The target was a CopG family ribbon-helix-helix protein from Cyanophyceae, or possibly one domain of it, with the sequence: MARQRIHVDLTGTRIKPLVERLARFERRSISATIRLLLEEALTARALSGAGPLVAVDQLLCWKSEDLALEADIALERIEAIQDGATPTEEELQKLAPVINLKTDELRKQFSHIEKEQ

The starting design was a 73-residue minibinder with the sequence: SRRRAIIRRIIADLYEHIRPLVAINLAQVREIKRRSGGGKSPAARRELRRAREPFQEGAQAPLRRIEILEALL

This is the structural model for those sequences.
Amino acid sequence: MARQRIHVDLTGTRIKPLVERLARFERRSISATIRLLLEEALTARALSGAGPLVAVDQLLCWKSEDLALEADIALERIEAIQDGATPTEEELQKLAPVINLKTDELRKQFSHIEKEQ
Amino acid sequence: SRRRAIIRRIIADLYEHIRPLVAINLAQVREIKRRSGGGKSPAARRELRRAREPFQEGAQAPLRRIEILEALL
């Protein structure tokens, strides 16, 4: 059975340089990197549906300075949390309302990320 | 309604453009931490910030579009 190929036009996007940067960082071929990203995106979509980002990913999208101001948390702690550090309970209580989430739900998501480190 | 369904479709498309970029940024963070023994040195923290900033800057417009569209629902 012949292999099937899909042509994707990336004109006007930033996808190609970002994929090339990631492939270099993880020391994979460009093809393997694209496959991995597609599998991850499709899996995440199947798990979360076609809705908003999971809450921890929403926090990552915030500019660090803006999130620090809105949550009333030190900038250095926000930067650490966005880089994968576990928030304290007080920090969780401050972060959850910023993204309209209950503290318990946000805590659960960070527990999942901590396990995957 | 049909109008609300179209708006929700546009919002979903905006999230799907952002989601893979989040994955790329997290992979960069993971690699920087691996190379620097946990990412705690000033040089590693600077590298982590430089990896994060372009993604966060690029995400602002799509997230603001989503916020505006959600207000129309």

The binder laid two helices across a site of mixed chemistry. Its first helix ran from a nonpolar stretch of the target, Ala50 to Leu53, past target Asp57 and Leu60 to Asp83. Its second covered target Leu60 to Ser64 and met a polar, acidic patch formed by target Glu79, Gln82 and Asp83. All structures and binding effects described here were computed from models, and none was measured. Each mutant of the binder was made from, and compared with, the best design up to that point, termed the reference.

The first mutant changed valine 29 to histidine and alanine 51 to glutamate. Val29 had rested against target Asp83, while Ala51 had no consistent partner. When these substitutions were introduced, predicted affinity fell. No reliable bound arrangement emerged, so the cause was unclear, although histidine may have fitted poorly where the smaller valine had sat.

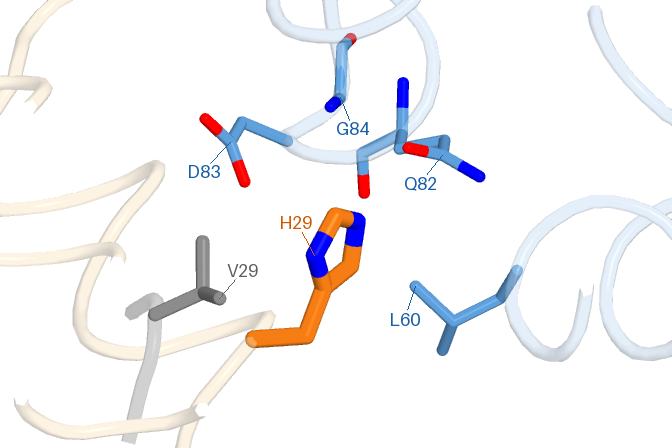
Valine 29 to histidine near target Leu60, Gln82 and Asp83, with the old side chain in gray, the new one in orange and target residues in blue. Here and below, any dashes link polar atoms that lie close in one sampled model; the description keeps to bonds found in a majority of the models.

The second mutant combined valine 22 to isoleucine with glutamine 60 to arginine. Val22 had touched target Asp57, and Gln60 had hydrogen-bonded to the backbone of target Cys61 while lying against target Lys63. The binding prediction for this pair was a loss. The binder could not be placed with confidence. Arginine might have been repelled by target Lys63, or isoleucine might have crowded its site.

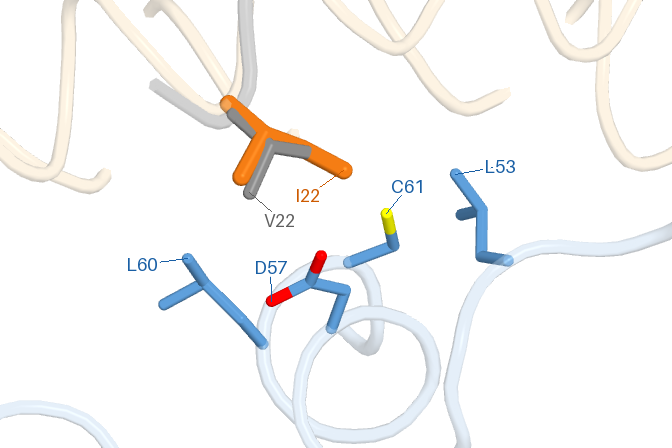
Valine 22 to isoleucine beside target Leu53, Asp57, Leu60 and Cys61.

Glutamate 16 to alanine was then paired with asparagine 25 to tyrosine. Both lay in the first helix, where Glu16 had made no lasting contact and Asn25 had only grazed target Leu60. Predicted affinity was classed as improved, and the mutant became the reference. Tyr25 lay against target Leu60 and hydrogen-bonded to target Asp83 and the backbone of target Gln82. Ala16 merely brushed target Arg45 and Ala50, and binder Val29 lost its contact with target Asp83. Tyrosine plausibly suited this boundary by offering a ring to the nonpolar side and a hydroxyl to the polar side, though its effect was not isolated.

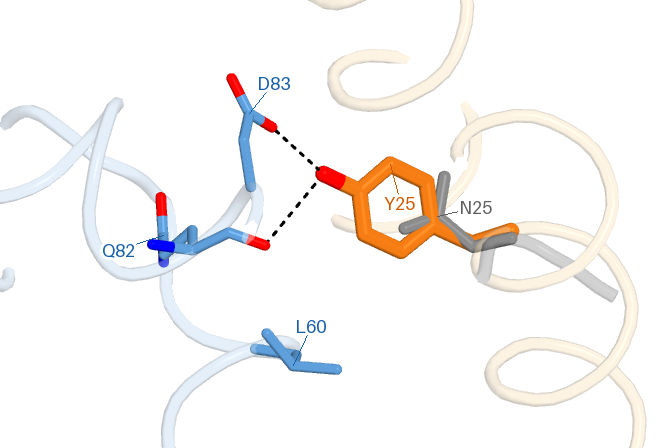
Asparagine 25 to tyrosine with target Leu60, Gln82 and Asp83.

The next mutant changed isoleucine 7 to leucine and arginine 19 to asparagine. Ile7 had no regular partner, whereas Arg19 had hydrogen-bonded to the target backbone at Gly51 and Pro52 and leaned on target Leu53. Relative to the reference, the pair was predicted to disfavor complex formation. The binder shifted, Leu7 remained unengaged, and Asn19 only skimmed target Leu47. Asparagine was probably too short to replace the arginine's backbone bonds.

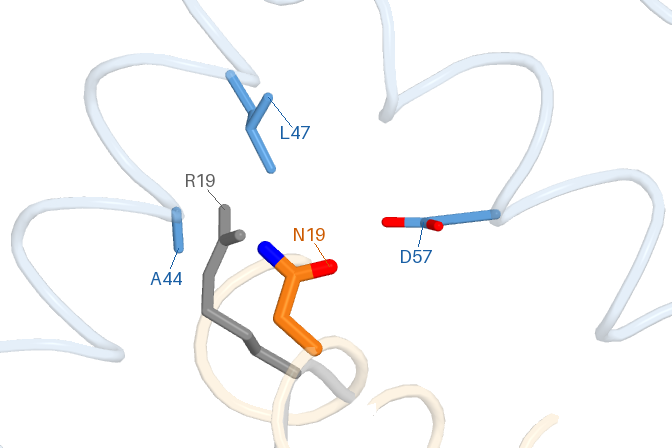
Arginine 19 to asparagine with target Ala44, Leu47 and Asp57.

Alanine 12 to tyrosine was tested with glutamate 57 to aspartate. Ala12 had scarcely reached target Ala50, and Glu57 had formed a salt bridge with target Lys63. Next to the reference, this mutant was predicted to bind better, and both substitutions were retained. The binder settled differently, with Tyr12 against target Ala46 and binder Asp57 preserving the salt bridge. The larger ring may have added useful packing, but the shorter acid could also have contributed.

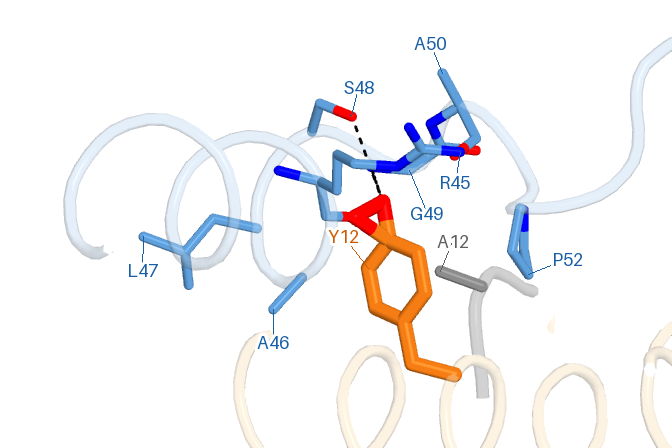
Alanine 12 to tyrosine beside target Arg45 through Ala50 and Pro52.

Phenylalanine 55 to aspartate was examined alone. From the second helix, Phe55 had covered target Leu60 and Cys61. In essence, the substitution reduced predicted binding severely. No dependable complex was obtained, most likely because a small, charged side chain both removed the hydrophobic packing and was costly to bury against a nonpolar surface.

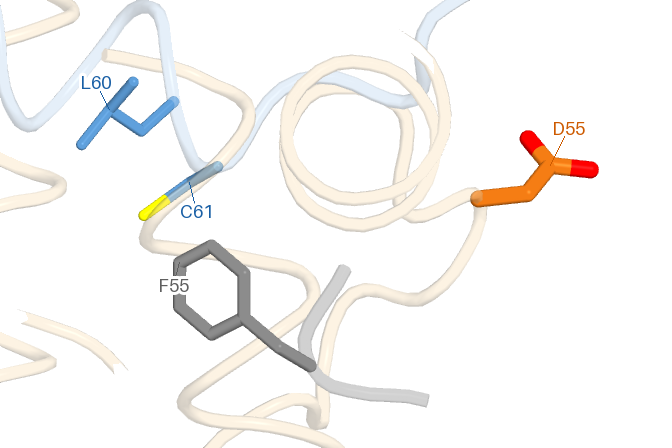
Phenylalanine 55 to aspartate at target Leu60 and Cys61.

Another mutant carried valine 22 to phenylalanine and arginine 49 to histidine. Val22 had sat against target Asp57, and Arg49 had formed a salt bridge with target Glu79. When both were placed in the binder, computed affinity fell steeply, and the bound geometry became uncertain. Histidine, shorter and mostly neutral, would be a poor partner for glutamate. Position 22 may also have lacked room, as the isoleucine mutant had suggested, although neither enlargement was tested alone.

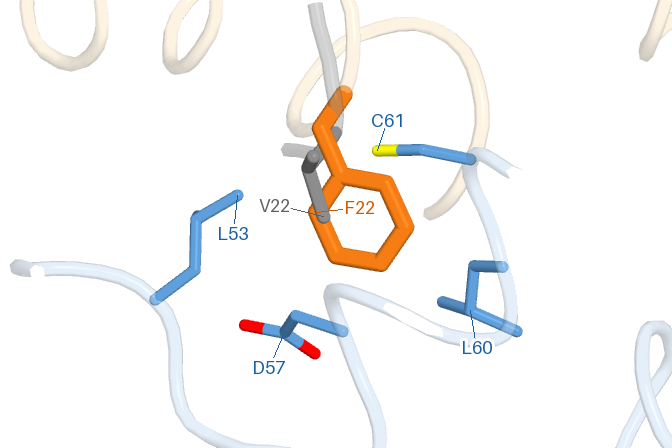
Valine 22 to phenylalanine near target Leu53, Asp57, Leu60 and Cys61.

Aspartate 13 to leucine altered a first-helix position with no persistent target contact. The prediction for binding was a loss. Leu13 found no partner either, so the contacts did not explain the result.

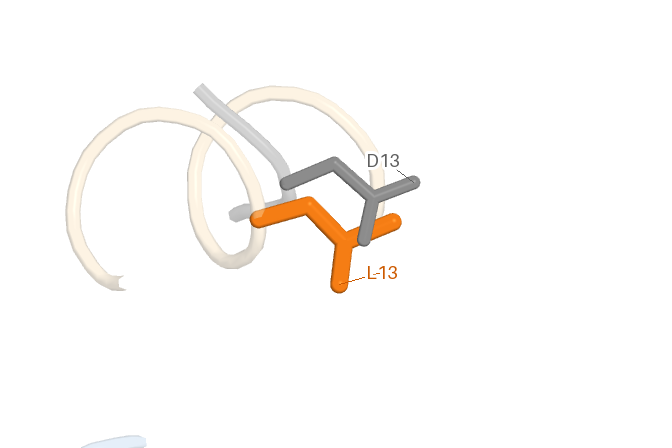
Aspartate 13 to leucine, with no target residue near enough to be drawn.

Tyrosine 15 to tryptophan was also made singly. Tyr15 had rested on target Gly51, Pro52 and Leu53. Modelled affinity ranked as improved, and this mutant became the reference. Trp15 engaged a neighboring surface, the helical target residues Val54, Asp57 and Gln58. The gain belonged to this substitution, presumably because the broad indole packed better there than the smaller ring had on its former partners.

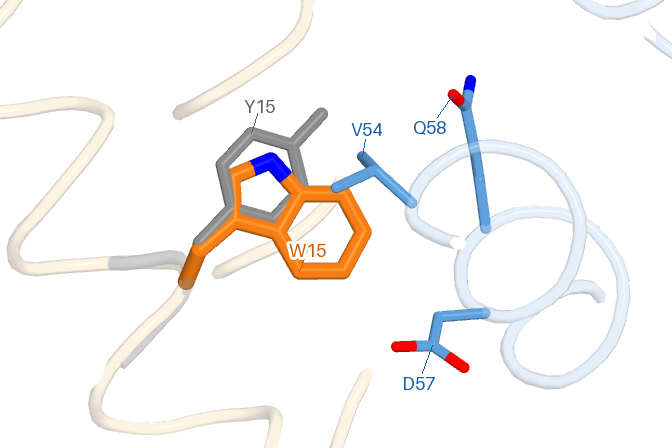
Tyrosine 15 to tryptophan with target Val54, Asp57 and Gln58.

Arginine 8 to glutamate was next combined with tryptophan 15 to tyrosine. Arg8 had no stable contact, while Trp15 had lain on target Val54, Asp57 and Gln58. Compared with the reference, the pair appeared in the models to disfavor association. Glu8 stayed unengaged, Tyr15 returned to target Pro52 and Leu53, and the binder moved, its Arg19 gaining a hydrogen bond to the backbone of target Gly51 and contact with target Leu53. These apparently did not compensate for losing tryptophan, though the charge reversal may also have mattered.

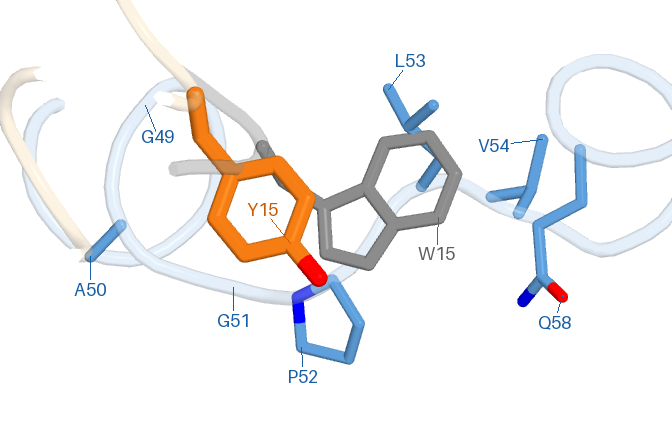
Tryptophan 15 to tyrosine alongside target Gly49 through Val54 and Gln58.

Tryptophan 15 to tyrosine recurred with leucine 48 to arginine. Trp15 had the same partners as before, and Leu48 had pressed against target Asp83. Beside the reference, this mutant was expected to bind far worse, and it yielded no trustworthy placement. The drop exceeded that of the preceding mutant, suggesting that arginine fitted the leucine's space poorly despite the nearby acid.

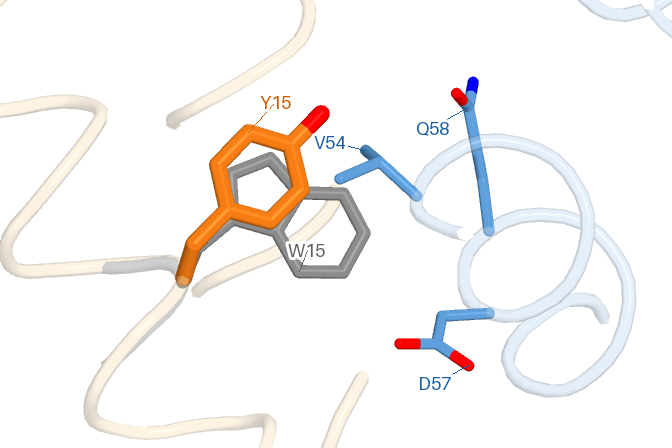
Tryptophan 15 to tyrosine near target Val54, Asp57 and Gln58.

A further mutant joined tyrosine 12 to proline with tryptophan 15 to tyrosine. Tyr12 had contacted target Ala46, and Trp15 the target surface around Val54. Their net effect was to reduce predicted binding sharply. Pro12 held no lasting contact, while Tyr15 lay on target Gly51, Pro52 and Leu53. Proline lacks the backbone amide hydrogen that a helix needs, so it probably disturbed the first helix in addition to the cost of removing Tyr12 and Trp15.

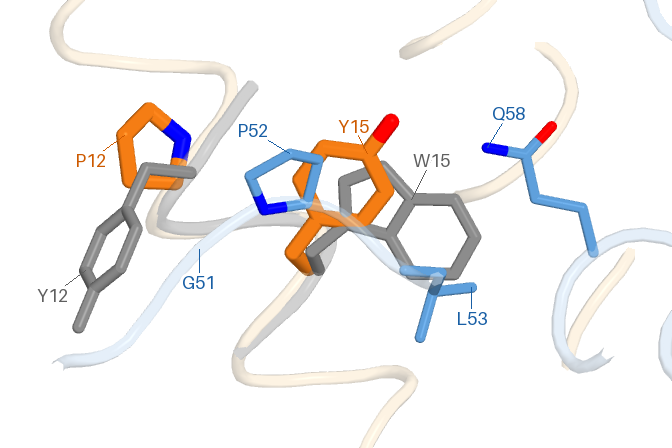
Tryptophan 15 to tyrosine and tyrosine 12 to proline, with target Gly51, Pro52, Leu53 and Gln58.

Valine 29 to glutamate was tried with phenylalanine 55 to valine. In the reference, Val29 again touched target Asp83, and Phe55 covered target Leu60 and Cys61. With these substitutions in place, predicted affinity fell greatly, and the models gave no convincing complex. Glutamate may have been repelled by target Asp83, while valine, though nonpolar, may have been too small to replace the ring.

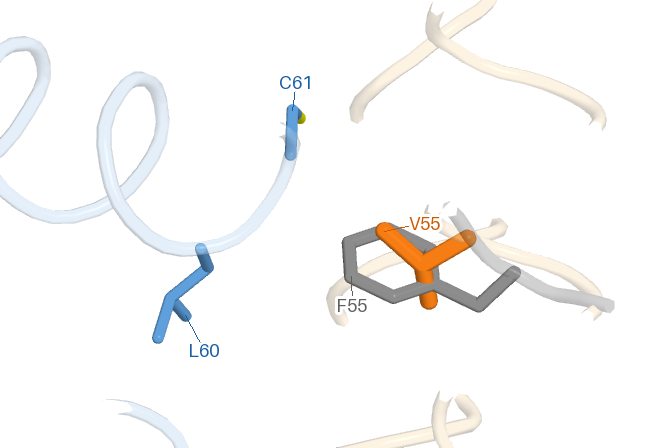
Phenylalanine 55 to valine at target Leu60 and Cys61.

Arginine 52 to tyrosine was accompanied by glutamate 67 to phenylalanine. Arg52 had formed salt bridges with target Glu79 and Asp83, lain along target Glu79 and Gln82, and hydrogen-bonded to target Ser64. Glu67 had only brushed target Gln58 and Trp62. The computed verdict on binding was a large loss. New contacts could not be assigned reliably, but removing the positive charge between the target's acids seemed the likelier cause.

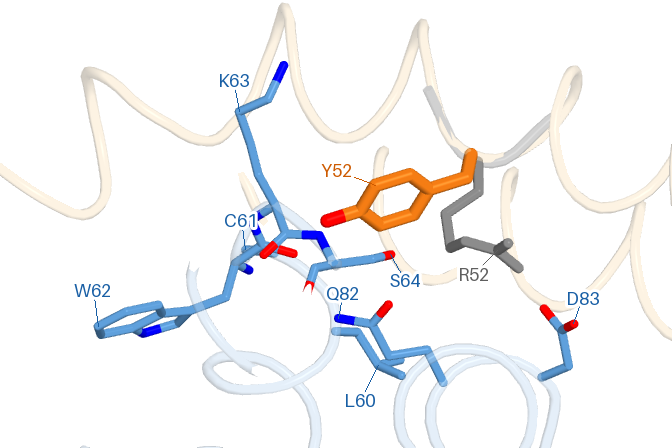
Arginine 52 to tyrosine with target Leu60 through Ser64, Gln82 and Asp83.

Tyrosine 12 to phenylalanine was then coupled with arginine 52 to threonine. Tyr12 had met target Ala46, and Arg52 had bridged target Glu79 and Asp83. Predicted affinity was classed as severely compromised, with no well-defined binding mode. Phenylalanine kept the aromatic ring, whereas threonine had neither the reach nor the charge of arginine, which again pointed to position 52 without isolating it.

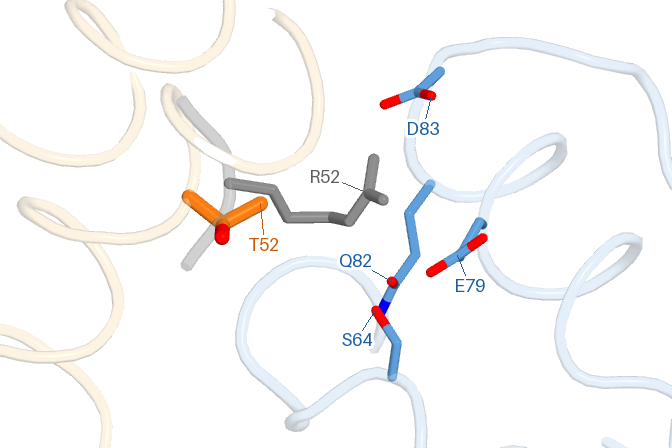
Arginine 52 to threonine among target Ser64, Glu79, Gln82 and Asp83.

Aspartate 13 to leucine reappeared together with glycine 58 to aspartate. Neither original residue had engaged the target consistently. Relative to the reference, the pair was predicted to favor complex formation, and both were kept. Neither new side chain made a lasting contact, the binder shifted, and its Arg52 lost the hydrogen bond to target Ser64, so the contacts left the gain unexplained. Replacing glycine might have steadied the second helix. However, Leu13 had been unfavorable alone only in a design lacking Trp15, so the credit could not be assigned to Asp58.

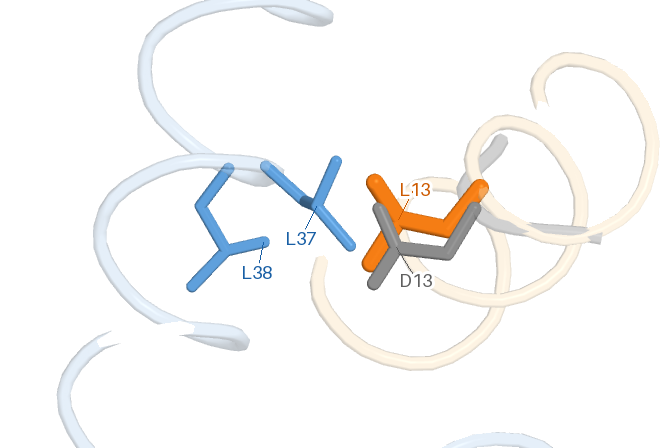
Aspartate 13 to leucine with target Leu37 and Leu38.

This mutant was the best design overall, with a confidently modelled interface and far better predicted binding than the start. It carried Tyr12, Leu13, Trp15, Ala16, Tyr25, Asp57 and Asp58 as substitutions, in the sequence: SRRRAIIRRIIYLLWAHIRPLVAIYLAQVREIKRRSGGGKSPAARRELRRAREPFQDDAQAPLRRIEILEALL

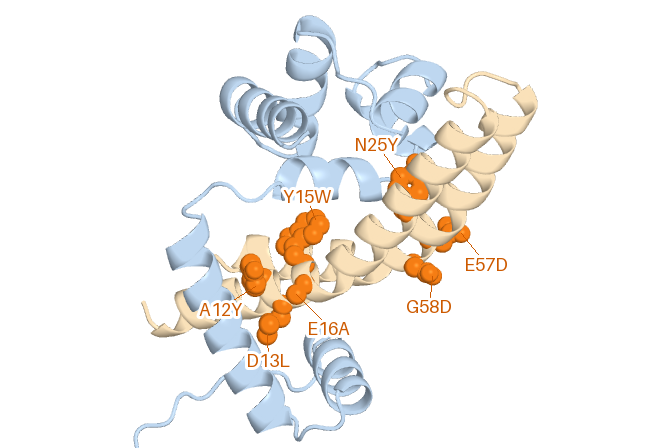
The whole final complex, with the target in pale blue, the binder in pale orange and side chains differing from the start as orange spheres.

Taken together, the predictions favored a hydrophobic center flanked by matched charges. Binder Phe55, supported by Leu26, Ala59 and Leu63, covered target Leu60 and Cys61, while binder Gln56 and Gln60 hydrogen-bonded to the adjoining target backbone. Long, positive side chains suited the acidic patch: binder Arg52 paired with target Glu79 and Asp83, binder Arg49 with target Glu79, and binder Arg45 with target Glu76. An acid at binder position 57 complemented target Lys63. On the first helix, the clearest preference was for tryptophan over tyrosine at position 15, against target Val54, Asp57 and Gln58. The favored designs also placed binder Tyr25 at target Gln82 and Asp83, and kept modest nonpolar side chains at binder positions 22, 29 and 48. In the final model, binder Arg9 lay against target Leu37 and Glu40, whereas binder Tyr12 was no longer among the interface residues.

The predictions argued most directly against putting an acid in place of binder Phe55. Less certainly, since the evidence came from paired substitutions, they also disfavored shrinking that residue, replacing binder Arg49 or Arg52, shortening binder Arg19, enlarging binder Val22 or Val29, placing arginine at binder position 48 or 60, and introducing proline into the first helix.